# An antibody Fv against a HIT domain-containing protein

The starting design was an antibody Fv set against a HIT domain-containing protein from Gammaproteobacteria, with its loops spread over a target helix and the loops nearby. All structures and binding effects described here were inferred by computation, and none was observed experimentally.

Target: MMNFEIGRSNDFVVEHCYSCAIPGYLIVSPLAAVKSLDALPKRSAESLGPLLTNVTSLVRQIVRPERIYCAQFGEEQSQLHFHIFPRGAALTEEYLKAFPQHASQIRGPIVLDWARDRYRSLPEEVYERVTGILTQLHEAWERQQA

Starting design: VH: QVQLQESGPGLVKPSETLSLTCTVSGFSVRGHKIHWVRQAPGKGLEWLGVIGYDEDAYYNTPFTSRLTISVDTSKNQFSLKLSSVTAADTAVYYCARKYELVLDHWGQGTLVTVSS VL: EIVLTQSPDFQSVTPKEKVTITCRASQSIDSVLHWYQQKPDQSPKLLIKHASTLESGIPSRFSGSGSGTDFTLTINSLEAEDAATYYCQQSLMDLATFGQGTKLEIK

Co-folded model of the target and the binder:
């Protein structure tokens, strides 16, 4: 059984993205059904900052990307969720093949949009490609809770 | 080979619902987003909406009350329903695949005529 | 909402001439602007992606330039087969918008 969950807090779940084969790309979502940031219950809102800091620290430690993007959108009328996106060296190299004119200034929002399209994959394929990093992130999460 | 093929009724009466399918091959419906675009005779291209597997559809603003886009992974098909049609909805309807932020492959299109 | 405005709407052209078509976006779309060619009774065909990258199999007489709000499609030494309607299109953040089209005819 495929399990993309890294860990959870009282108010949030942290999962690997199941639609993009980008190792270490995490999604942070509230456990409650919430569609926008301004609708987040006060207790959840108070715990969000520390959680995002901890999750990005895990990604930096385990995935070791060149940059980490944190983004939240709402255009697709989905439940509230935060993207914790690792921009690694190999991914950046591929990005610059598609956008050679951006070599002097990486355009983060374009990188994220492009990468989610370029590396979109079947969940089964994503799971196979990321199972190693999933295990490492889950173990690191558990160690921080101890 | 990436291929997309639209199919539909050809003729639809006013006030009824237009229903189309886009059958795809050479790529997974679960791994790609599909856009629907139409073109009235002698007119330009008009974007209708987009859907990806396991995601809500997003529609162009004028169509939000009449348009439903869906996916059936067991049939490798995307579907479009447009309700309460008028003569203004007469058009060639296309489906197209998005890859690397561009609509890189298009179906051949299917003409739908709205007429009594 | 992003609006793309093409210029001109129509142009009658002579073979071997240089043709320039412009597309202006109502707000910045960075480089996420694509050009399509459509001949009568055919589906659109991708020519240029990401403002300036030529799609595989497209003749080198086609080129694109621009960033932000102002974009240009250029056909150097027009050929008779280039008579068609040309559309710009943007697809930033899963939205898609088409310009109104530019029709090229041979004199």
């Amino acid at each position: 059984m495929m399990n993309f969950e890294i860990g959870r807090s009282n108010d949030f779940v942290v999962e690997h993205c199941y639609s993009c084969a980008i190792p270490g790309y995490l999604i942070v979502s509230p456990l409650a059904a919430v569609k926008s940031l301004d609708a987040l219950p006060k207790r959840s809102a108070e715990s969000l900052g520390p959680l995002l800091t901890n999750v990005t620290s895990l990604v930096r430690q385990i995935v070791r990307p060149e940059r980490i993007y944190c983004a939240q959108f709402g255009e697709e009328q989905s439940q509230l969720h935060f993207h914790i996106f690792p921009r690694g060296a190999a991914l950046t190299e591929e990005y610059l093949k598609a956008f050679p004119q951006h070599a002097s200034q990486i355009r983060g929002p374009i990188v994220l949009d492009w990468a989610r399209d370029r590396y979109r994959s079947l969940p089964e394929e994503v799971y196979e490609r990321v199972t190693g990093i999933l295990t490492q992130l889950h173990e690191a999460w558990e160690r921080q809770q101890a | 080979q990436v291929q997309l093929q639209e199919s539909g009724p050809g003729l639809v009466k006013p006030s009824e619902t237009l229903s189309l399918t886009c059958t795809v091959s050479g790529f997974s419906v679960r791994g790609h987003k599909i856009h629907w675009v139409r073109q009235a005779p002698g007119k330009g291209l008009e974007w209708l909406g987009v859907i990806g597997y396991d995601e809500d559809a997003y529609y162009n603003t004028p169509f939000t009350s009449r348009l439903t886009i869906s996916v059936d992974t067991s049939k490798n098909q995307f579907s479009l329903k447009l309700s309460s049609v008028t003569a203004a909805d007469t058009a060639v309807y296309y489906c197209a695949r998005k890859y690397e932020l561009v609509l890189d492959h298009w179906g051949q299109g299917t003409l739908v005529t709205v007429s009594s | 909402e992003i609006v793309l405005t093409q210029s001109p709407d129509f142009q009658s052209v002579t073979p071997k001439e240089k043709v320039t078509i412009t597309c202006r976006a109502s707000q910045s779309i960075d480089s996420v602007l694509h050009w399509y060619q459509q001949k009568p009774d055919q589906s659109p065909k991708l020519l240029i992606k990401h403002a300036s990258t030529l799609e595989s199999g497209i003749p080198s007489r086609f080129s694109g330039s621009g960033s932000g709000t102002d974009f240009t499609l250029t056909i150097n030494s027009l050929e008779a087969e280039d008579a068609a309607t040309y559309y710009c299109q943007q697809s930033l953040m899963d939205l898609a918008t088409f310009g109104q089209g530019t029709k090229l005819e041979i004199k």

Residues are numbered sequentially along each chain, without an antibody numbering scheme. Heavy-chain residues 98 to 101, in CDR-H3, lay along the target helix bearing Asp113, Trp114, Asp117 and Arg118. CDR-H1 and CDR-H2 reached the target loops around Tyr18, Glu75 and Arg120, while the light chain met target Phe99, His102, Arg107 and Ile110.

## CDR-H1 and CDR-L3

The first variant changed heavy-chain arginine 30 to methionine and light-chain leucine 92 to valine, and it ranked higher than the start. Arg30 had packed against target Leu122 and formed a salt bridge with target Glu124. Methionine gave up the bridge but rested on both Leu122 and Pro123, a nonpolar patch suited to its flexible, uncharged side chain. Light-chain position 92 only grazed the target before and after. Several polar contacts shifted elsewhere, and neither substitution could be credited alone. Both entered the running best.

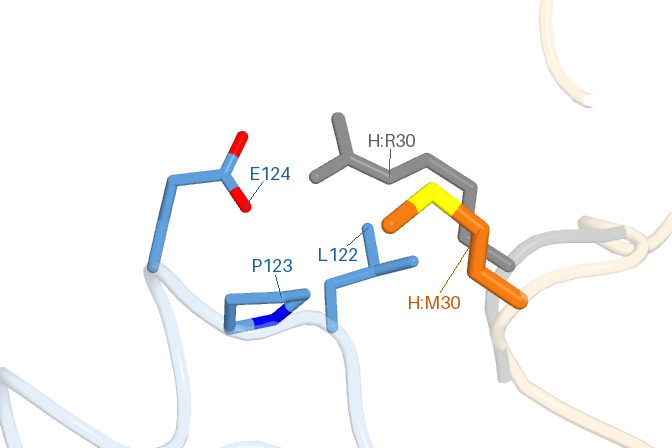
Heavy-chain arginine 30 (gray) to methionine (orange), with target Leu122, Pro123 and Glu124 (blue). Only one of the repeated predictions is pictured each time, with dashes for its possible hydrogen bonds; the description keeps to bonds found in a majority of the models.

## CDR-H2 and the other binding loops

Changing heavy-chain tyrosine 53 to valine had a large negative predicted effect. The tyrosine had leaned on target Tyr18 and Pro123, whereas valine offered only a backbone hydrogen bond to target Arg120. Neighbouring heavy-chain Asp54 also lost its bonds to target Ser19 and Arg120. The ring probably both filled space and helped position the loop.

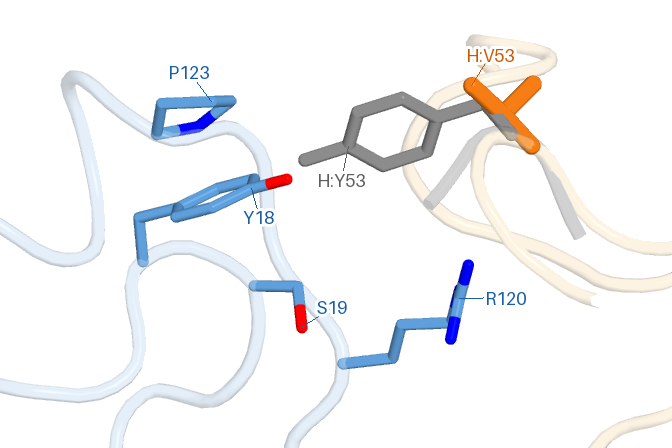
Heavy-chain tyrosine 53 to valine, with target Tyr18, Ser19, Arg120 and Pro123.

Light-chain valine 92 to lysine came out far behind in the prediction. Both residues merely brushed target Asp113, so the new positive charge earned no salt bridge. Elsewhere, heavy-chain Asp54 lost its packing against target Tyr18. These small changes do not explain so large a drop.

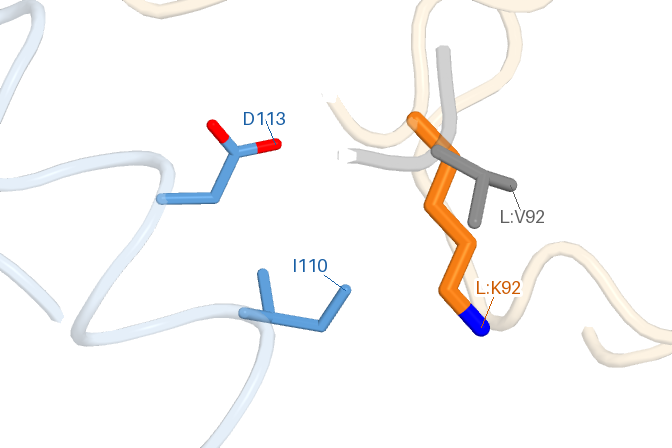
Light-chain valine 92 to lysine, beside target Ile110 and Asp113.

A variant combining heavy-chain aspartate 56 to leucine with heavy-chain lysine 98 to tyrosine ranked far lower. Asp56 had hydrogen-bonded to the side chain and backbone of target Ser78, and Lys98 had rested against target Asp117. The variant could not be placed reliably on the target. Leucine's side chain cannot form hydrogen bonds and tyrosine lacks lysine's charge, so either might have been responsible.

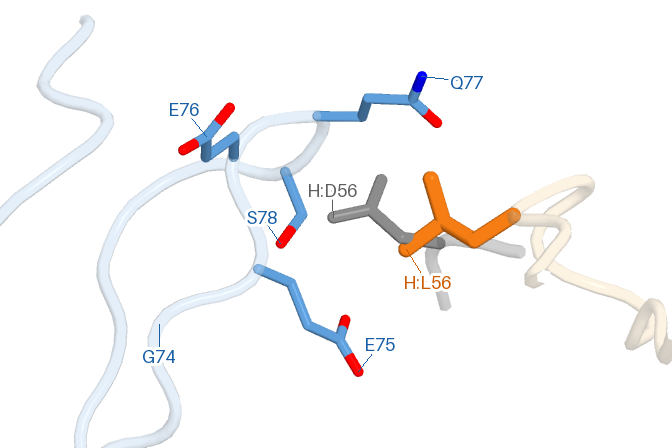
Heavy-chain aspartate 56 to leucine, with target residues Gly74 through Ser78.

With heavy-chain glycine 52 changed to tyrosine, the modelled interaction got much weaker. Glycine had scarcely reached target Arg120, while tyrosine packed against it and made a hydrogen bond. However, heavy-chain Met30, Lys33 and Asp54 lost contacts with target Pro123, Arg120 and Ser19, respectively. The bulky ring seemed to gain its contacts by displacing its neighbours.

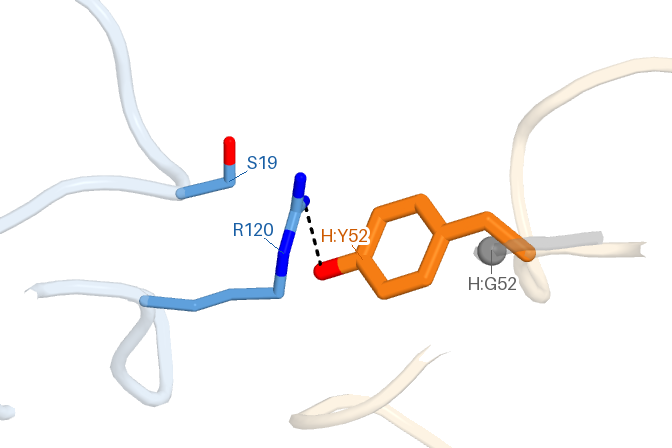
Heavy-chain glycine 52 to tyrosine, near target Ser19 and Arg120.

Heavy-chain tyrosine 53 to glutamine ranked lower than the running best. Like valine, glutamine traded the packing against target Tyr18 and Pro123 for a backbone hydrogen bond to target Arg120, and heavy-chain Asp54 again lost contacts. The penalty was milder, but neither a small hydrophobic residue nor a longer polar one replaced the ring.

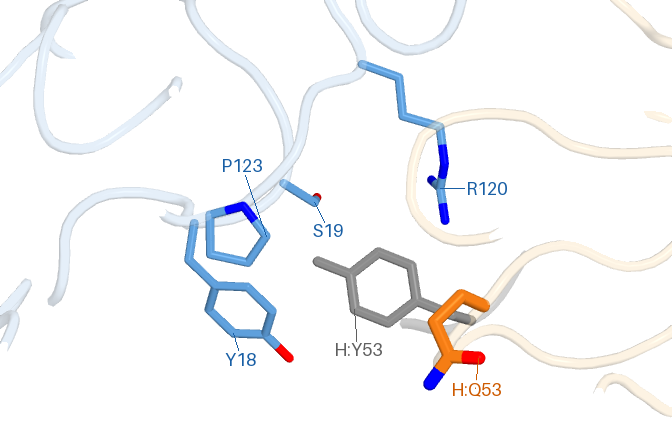
Heavy-chain tyrosine 53 to glutamine, with target Tyr18, Ser19, Arg120 and Pro123.

The predicted effect of heavy-chain aspartate 56 to serine, together with light-chain aspartate 30 to glycine, was strongly negative. One carboxylate had engaged target Ser78, and the other, in CDR-L1, had formed a salt bridge with target Arg107. No dependable arrangement of the complex emerged. Losing these polar anchors was a plausible cause, though their shares could not be separated.

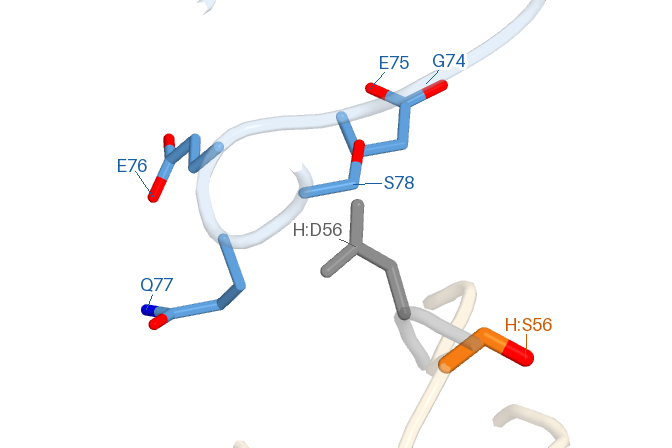
Heavy-chain aspartate 56 to serine, with the variant overlaid on the earlier design's pose beside target Gly74 through Ser78.

## CDR-H3 and the target helix

Substituting heavy-chain leucine 101 to histidine left the design far behind in the prediction. Leucine had packed against target Asp113 and Trp114, with a backbone hydrogen bond to target Asp117. The histidine variant had no trustworthy placement. A rigid, polar ring may have fitted poorly where an aliphatic side chain had lain against tryptophan.

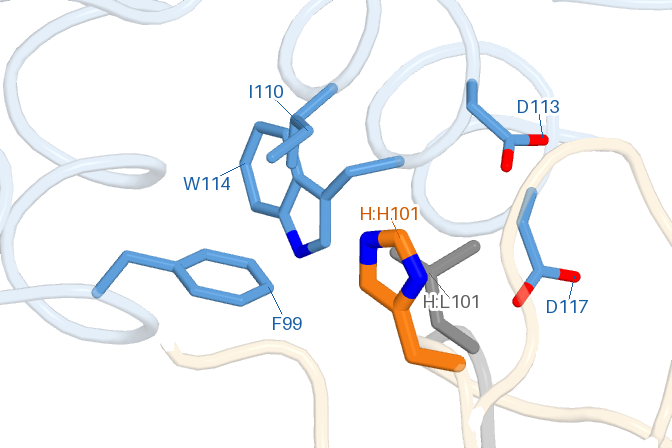
Heavy-chain leucine 101 to histidine, overlaid on the earlier design's pose with target Phe99, Ile110, Asp113, Trp114 and Asp117.

Heavy-chain lysine 98 to arginine made the modelled interaction stronger. Lysine had only packed against target Asp117. Arginine kept that contact and formed salt bridges with both Asp113 and Asp117, one helical turn apart. Since the charge was unchanged, the gain probably came from the reach and breadth of the guanidinium group. Light-chain His50 lost a backbone hydrogen bond to target Gln101, but Arg98 was carried forward.

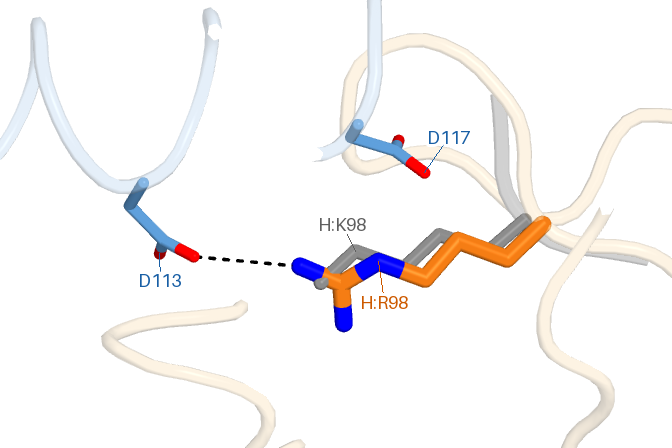
Heavy-chain lysine 98 to arginine, with target Asp113 and Asp117.

## The loops around the helix

Pairing heavy-chain glycine 31 to aspartate with heavy-chain aspartate 56 to threonine gave a variant that ranked far lower. Position 31 stayed at the fringe, near target Arg120 and Leu122. In the running best, Asp56 had hydrogen-bonded to the backbone of target Glu75, Gln77 and Ser78, whereas threonine only skimmed Gln77. A carboxylate is well suited to gathering a loop's backbone amides, so its loss was the likelier cause, although it was not isolated.

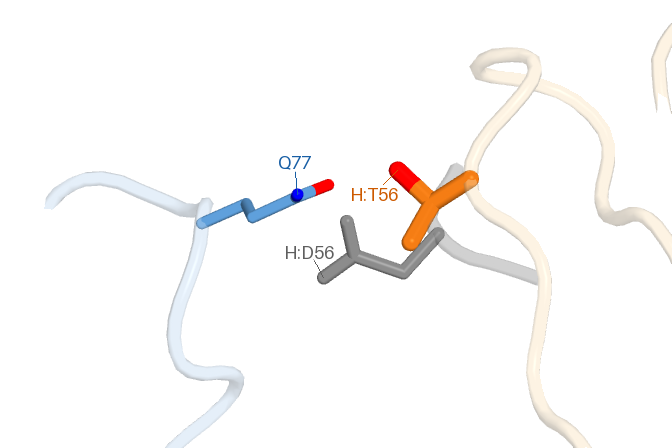
Heavy-chain aspartate 56 to threonine near target Gln77, with the old binder overlaid on the new pose.

Heavy-chain histidine 32 to glutamate, made alongside light-chain histidine 50 to methionine, had a large negative predicted effect. His32 had hardly touched target Arg120. His50, in CDR-L2, had packed against target Phe99 and hydrogen-bonded to the backbone of target Ala98, a bond methionine could not donate. The variant's position was too uncertain to show which substitution mattered.

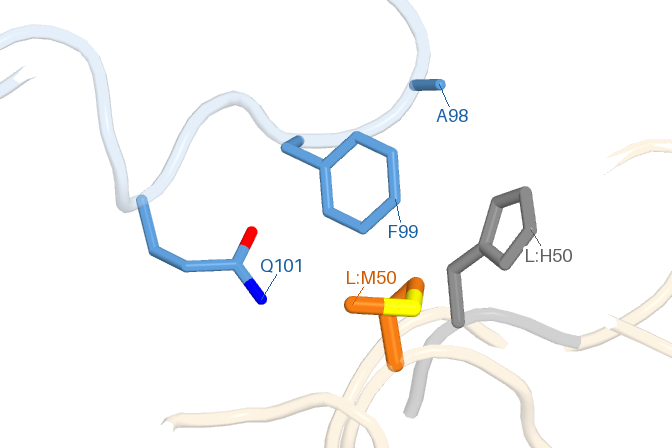
Light-chain histidine 50 to methionine, with target Ala98, Phe99 and Gln101.

The modelled interaction became much weaker on changing heavy-chain lysine 33 to glutamine. Lys33 had sat close to target Arg116, so removing its charge might have relieved repulsion, yet the variant found no reliable docking position. The contacts do not explain this. Perhaps the lysine helped organize the binder's nearby acidic residues.

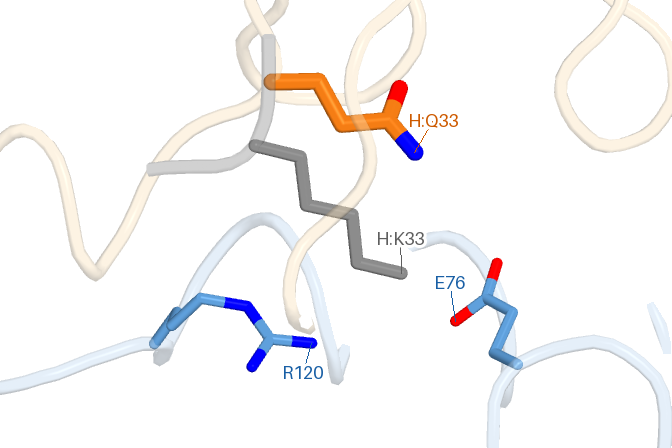
Heavy-chain lysine 33 to glutamine, with target Glu76 and Arg120.

Heavy-chain tyrosine 58 to isoleucine ranked about level with the running best. Tyrosine had rested on target Glu75, while isoleucine made no consistent contact, and heavy-chain Asp56 stopped packing against target Ser78. This ring apparently contributed less than the one at position 53. The substitution was not kept.

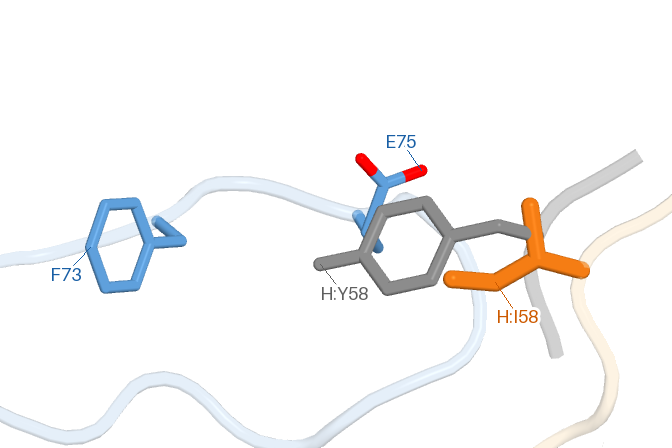
Heavy-chain tyrosine 58 to isoleucine, near target Phe73 and Glu75.

A variant carrying heavy-chain lysine 33 to tryptophan and light-chain serine 31 to methionine came out far behind in the prediction. It replaced the lysine near target Arg116 and a serine that had hydrogen-bonded to target Gln101, and no convincing bound structure resulted. Added bulk at either site could have been responsible, though the glutamine variant had already suggested that losing Lys33 was costly.

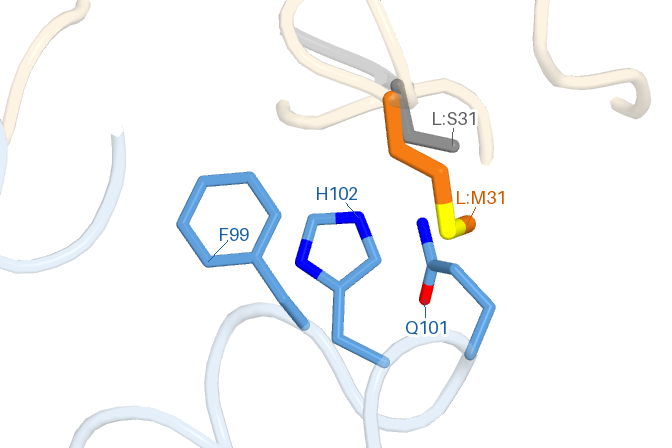
Light-chain serine 31 to methionine, overlaid on the earlier design's pose with target Phe99, Gln101 and His102.

## CDR-L3 and the heavy-chain flank

Heavy-chain alanine 57 to threonine, combined with light-chain methionine 93 to phenylalanine, had a positive predicted effect. Alanine had made no lasting contact, whereas Thr57 formed a backbone hydrogen bond with target Gln77. Phe93 kept methionine's packing and backbone hydrogen bond at target Asp113 but exchanged target Phe73 for Pro109, and aromatic rings often sit well against proline. Heavy-chain Glu55 also regained a salt bridge with target Arg120. Either substitution may have helped, and both joined the running best.

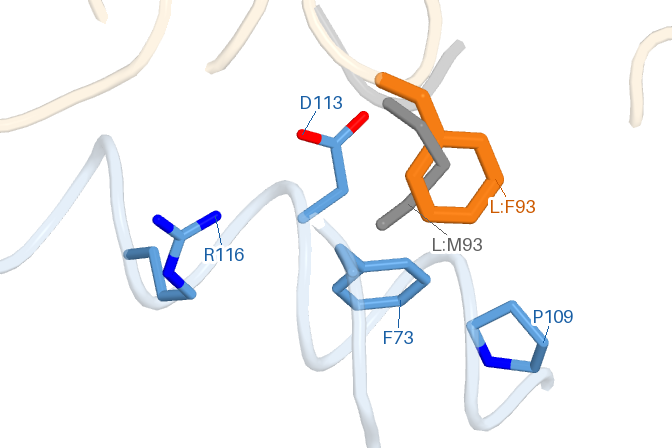
Light-chain methionine 93 to phenylalanine, with target Phe73, Pro109, Asp113 and Arg116.

Returning heavy-chain methionine 30 to arginine ranked far lower. Methionine had packed against target Pro123, while arginine only brushed that area and did not recover its original bridge to target Glu124. Heavy-chain Glu55 lost its bridges to target Arg116 and Arg120 as well. This variant isolated position 30 and suggested that, in this background, nonpolar packing there steadied the adjacent loop. Met30 stayed.

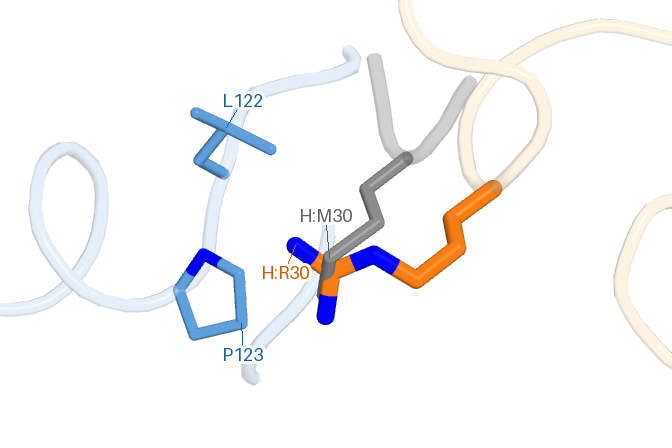
Heavy-chain methionine 30 to arginine, beside target Leu122 and Pro123.

## The interface as a whole

The best design overall carried heavy-chain Met30, Thr57 and Arg98 with light-chain Val92 and Phe93. It ranked far higher than the start, and its interface was predicted with moderate confidence.

Final design: VH: QVQLQESGPGLVKPSETLSLTCTVSGFSVMGHKIHWVRQAPGKGLEWLGVIGYDEDTYYNTPFTSRLTISVDTSKNQFSLKLSSVTAADTAVYYCARRYELVLDHWGQGTLVTVSS VL: EIVLTQSPDFQSVTPKEKVTITCRASQSIDSVLHWYQQKPDQSPKLLIKHASTLESGIPSRFSGSGSGTDFTLTINSLEAEDAATYYCQQSVFDLATFGQGTKLEIK

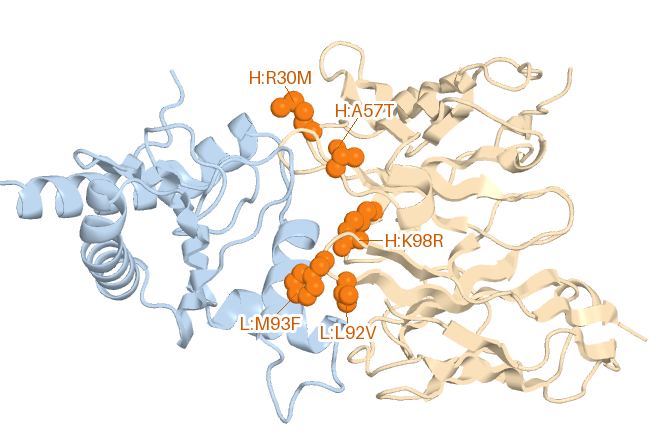
The final complex, with the target pale blue, the binder pale orange and side chains that differ from the start as orange spheres.

Along the target helix, the predictions favored arginine at heavy-chain 98 to span target Asp113 and Asp117, and leucine at heavy-chain 101 against target Trp114. Around target Pro123 and Tyr18, they favored nonpolar methionine at heavy-chain 30 and aromatic tyrosine at heavy-chain 53, with glycine at 52 and lysine at 33 left in place. Heavy-chain position 58 tolerated isoleucine.

Other preferences rested only on paired substitutions. These were heavy-chain Asp56 and Thr57 for hydrogen bonds to the target's Glu75 to Ser78 loop, and light-chain Asp30, His50 and Phe93 against target Arg107, Phe99 and Pro109, respectively.

The predictions disfavored bulk at heavy-chain 52, loss of the ring at heavy-chain 53, histidine at heavy-chain 101, and positive side chains at heavy-chain 30 or light-chain 92. They also argued against removing heavy-chain Lys33 simply because it sat near a like charge.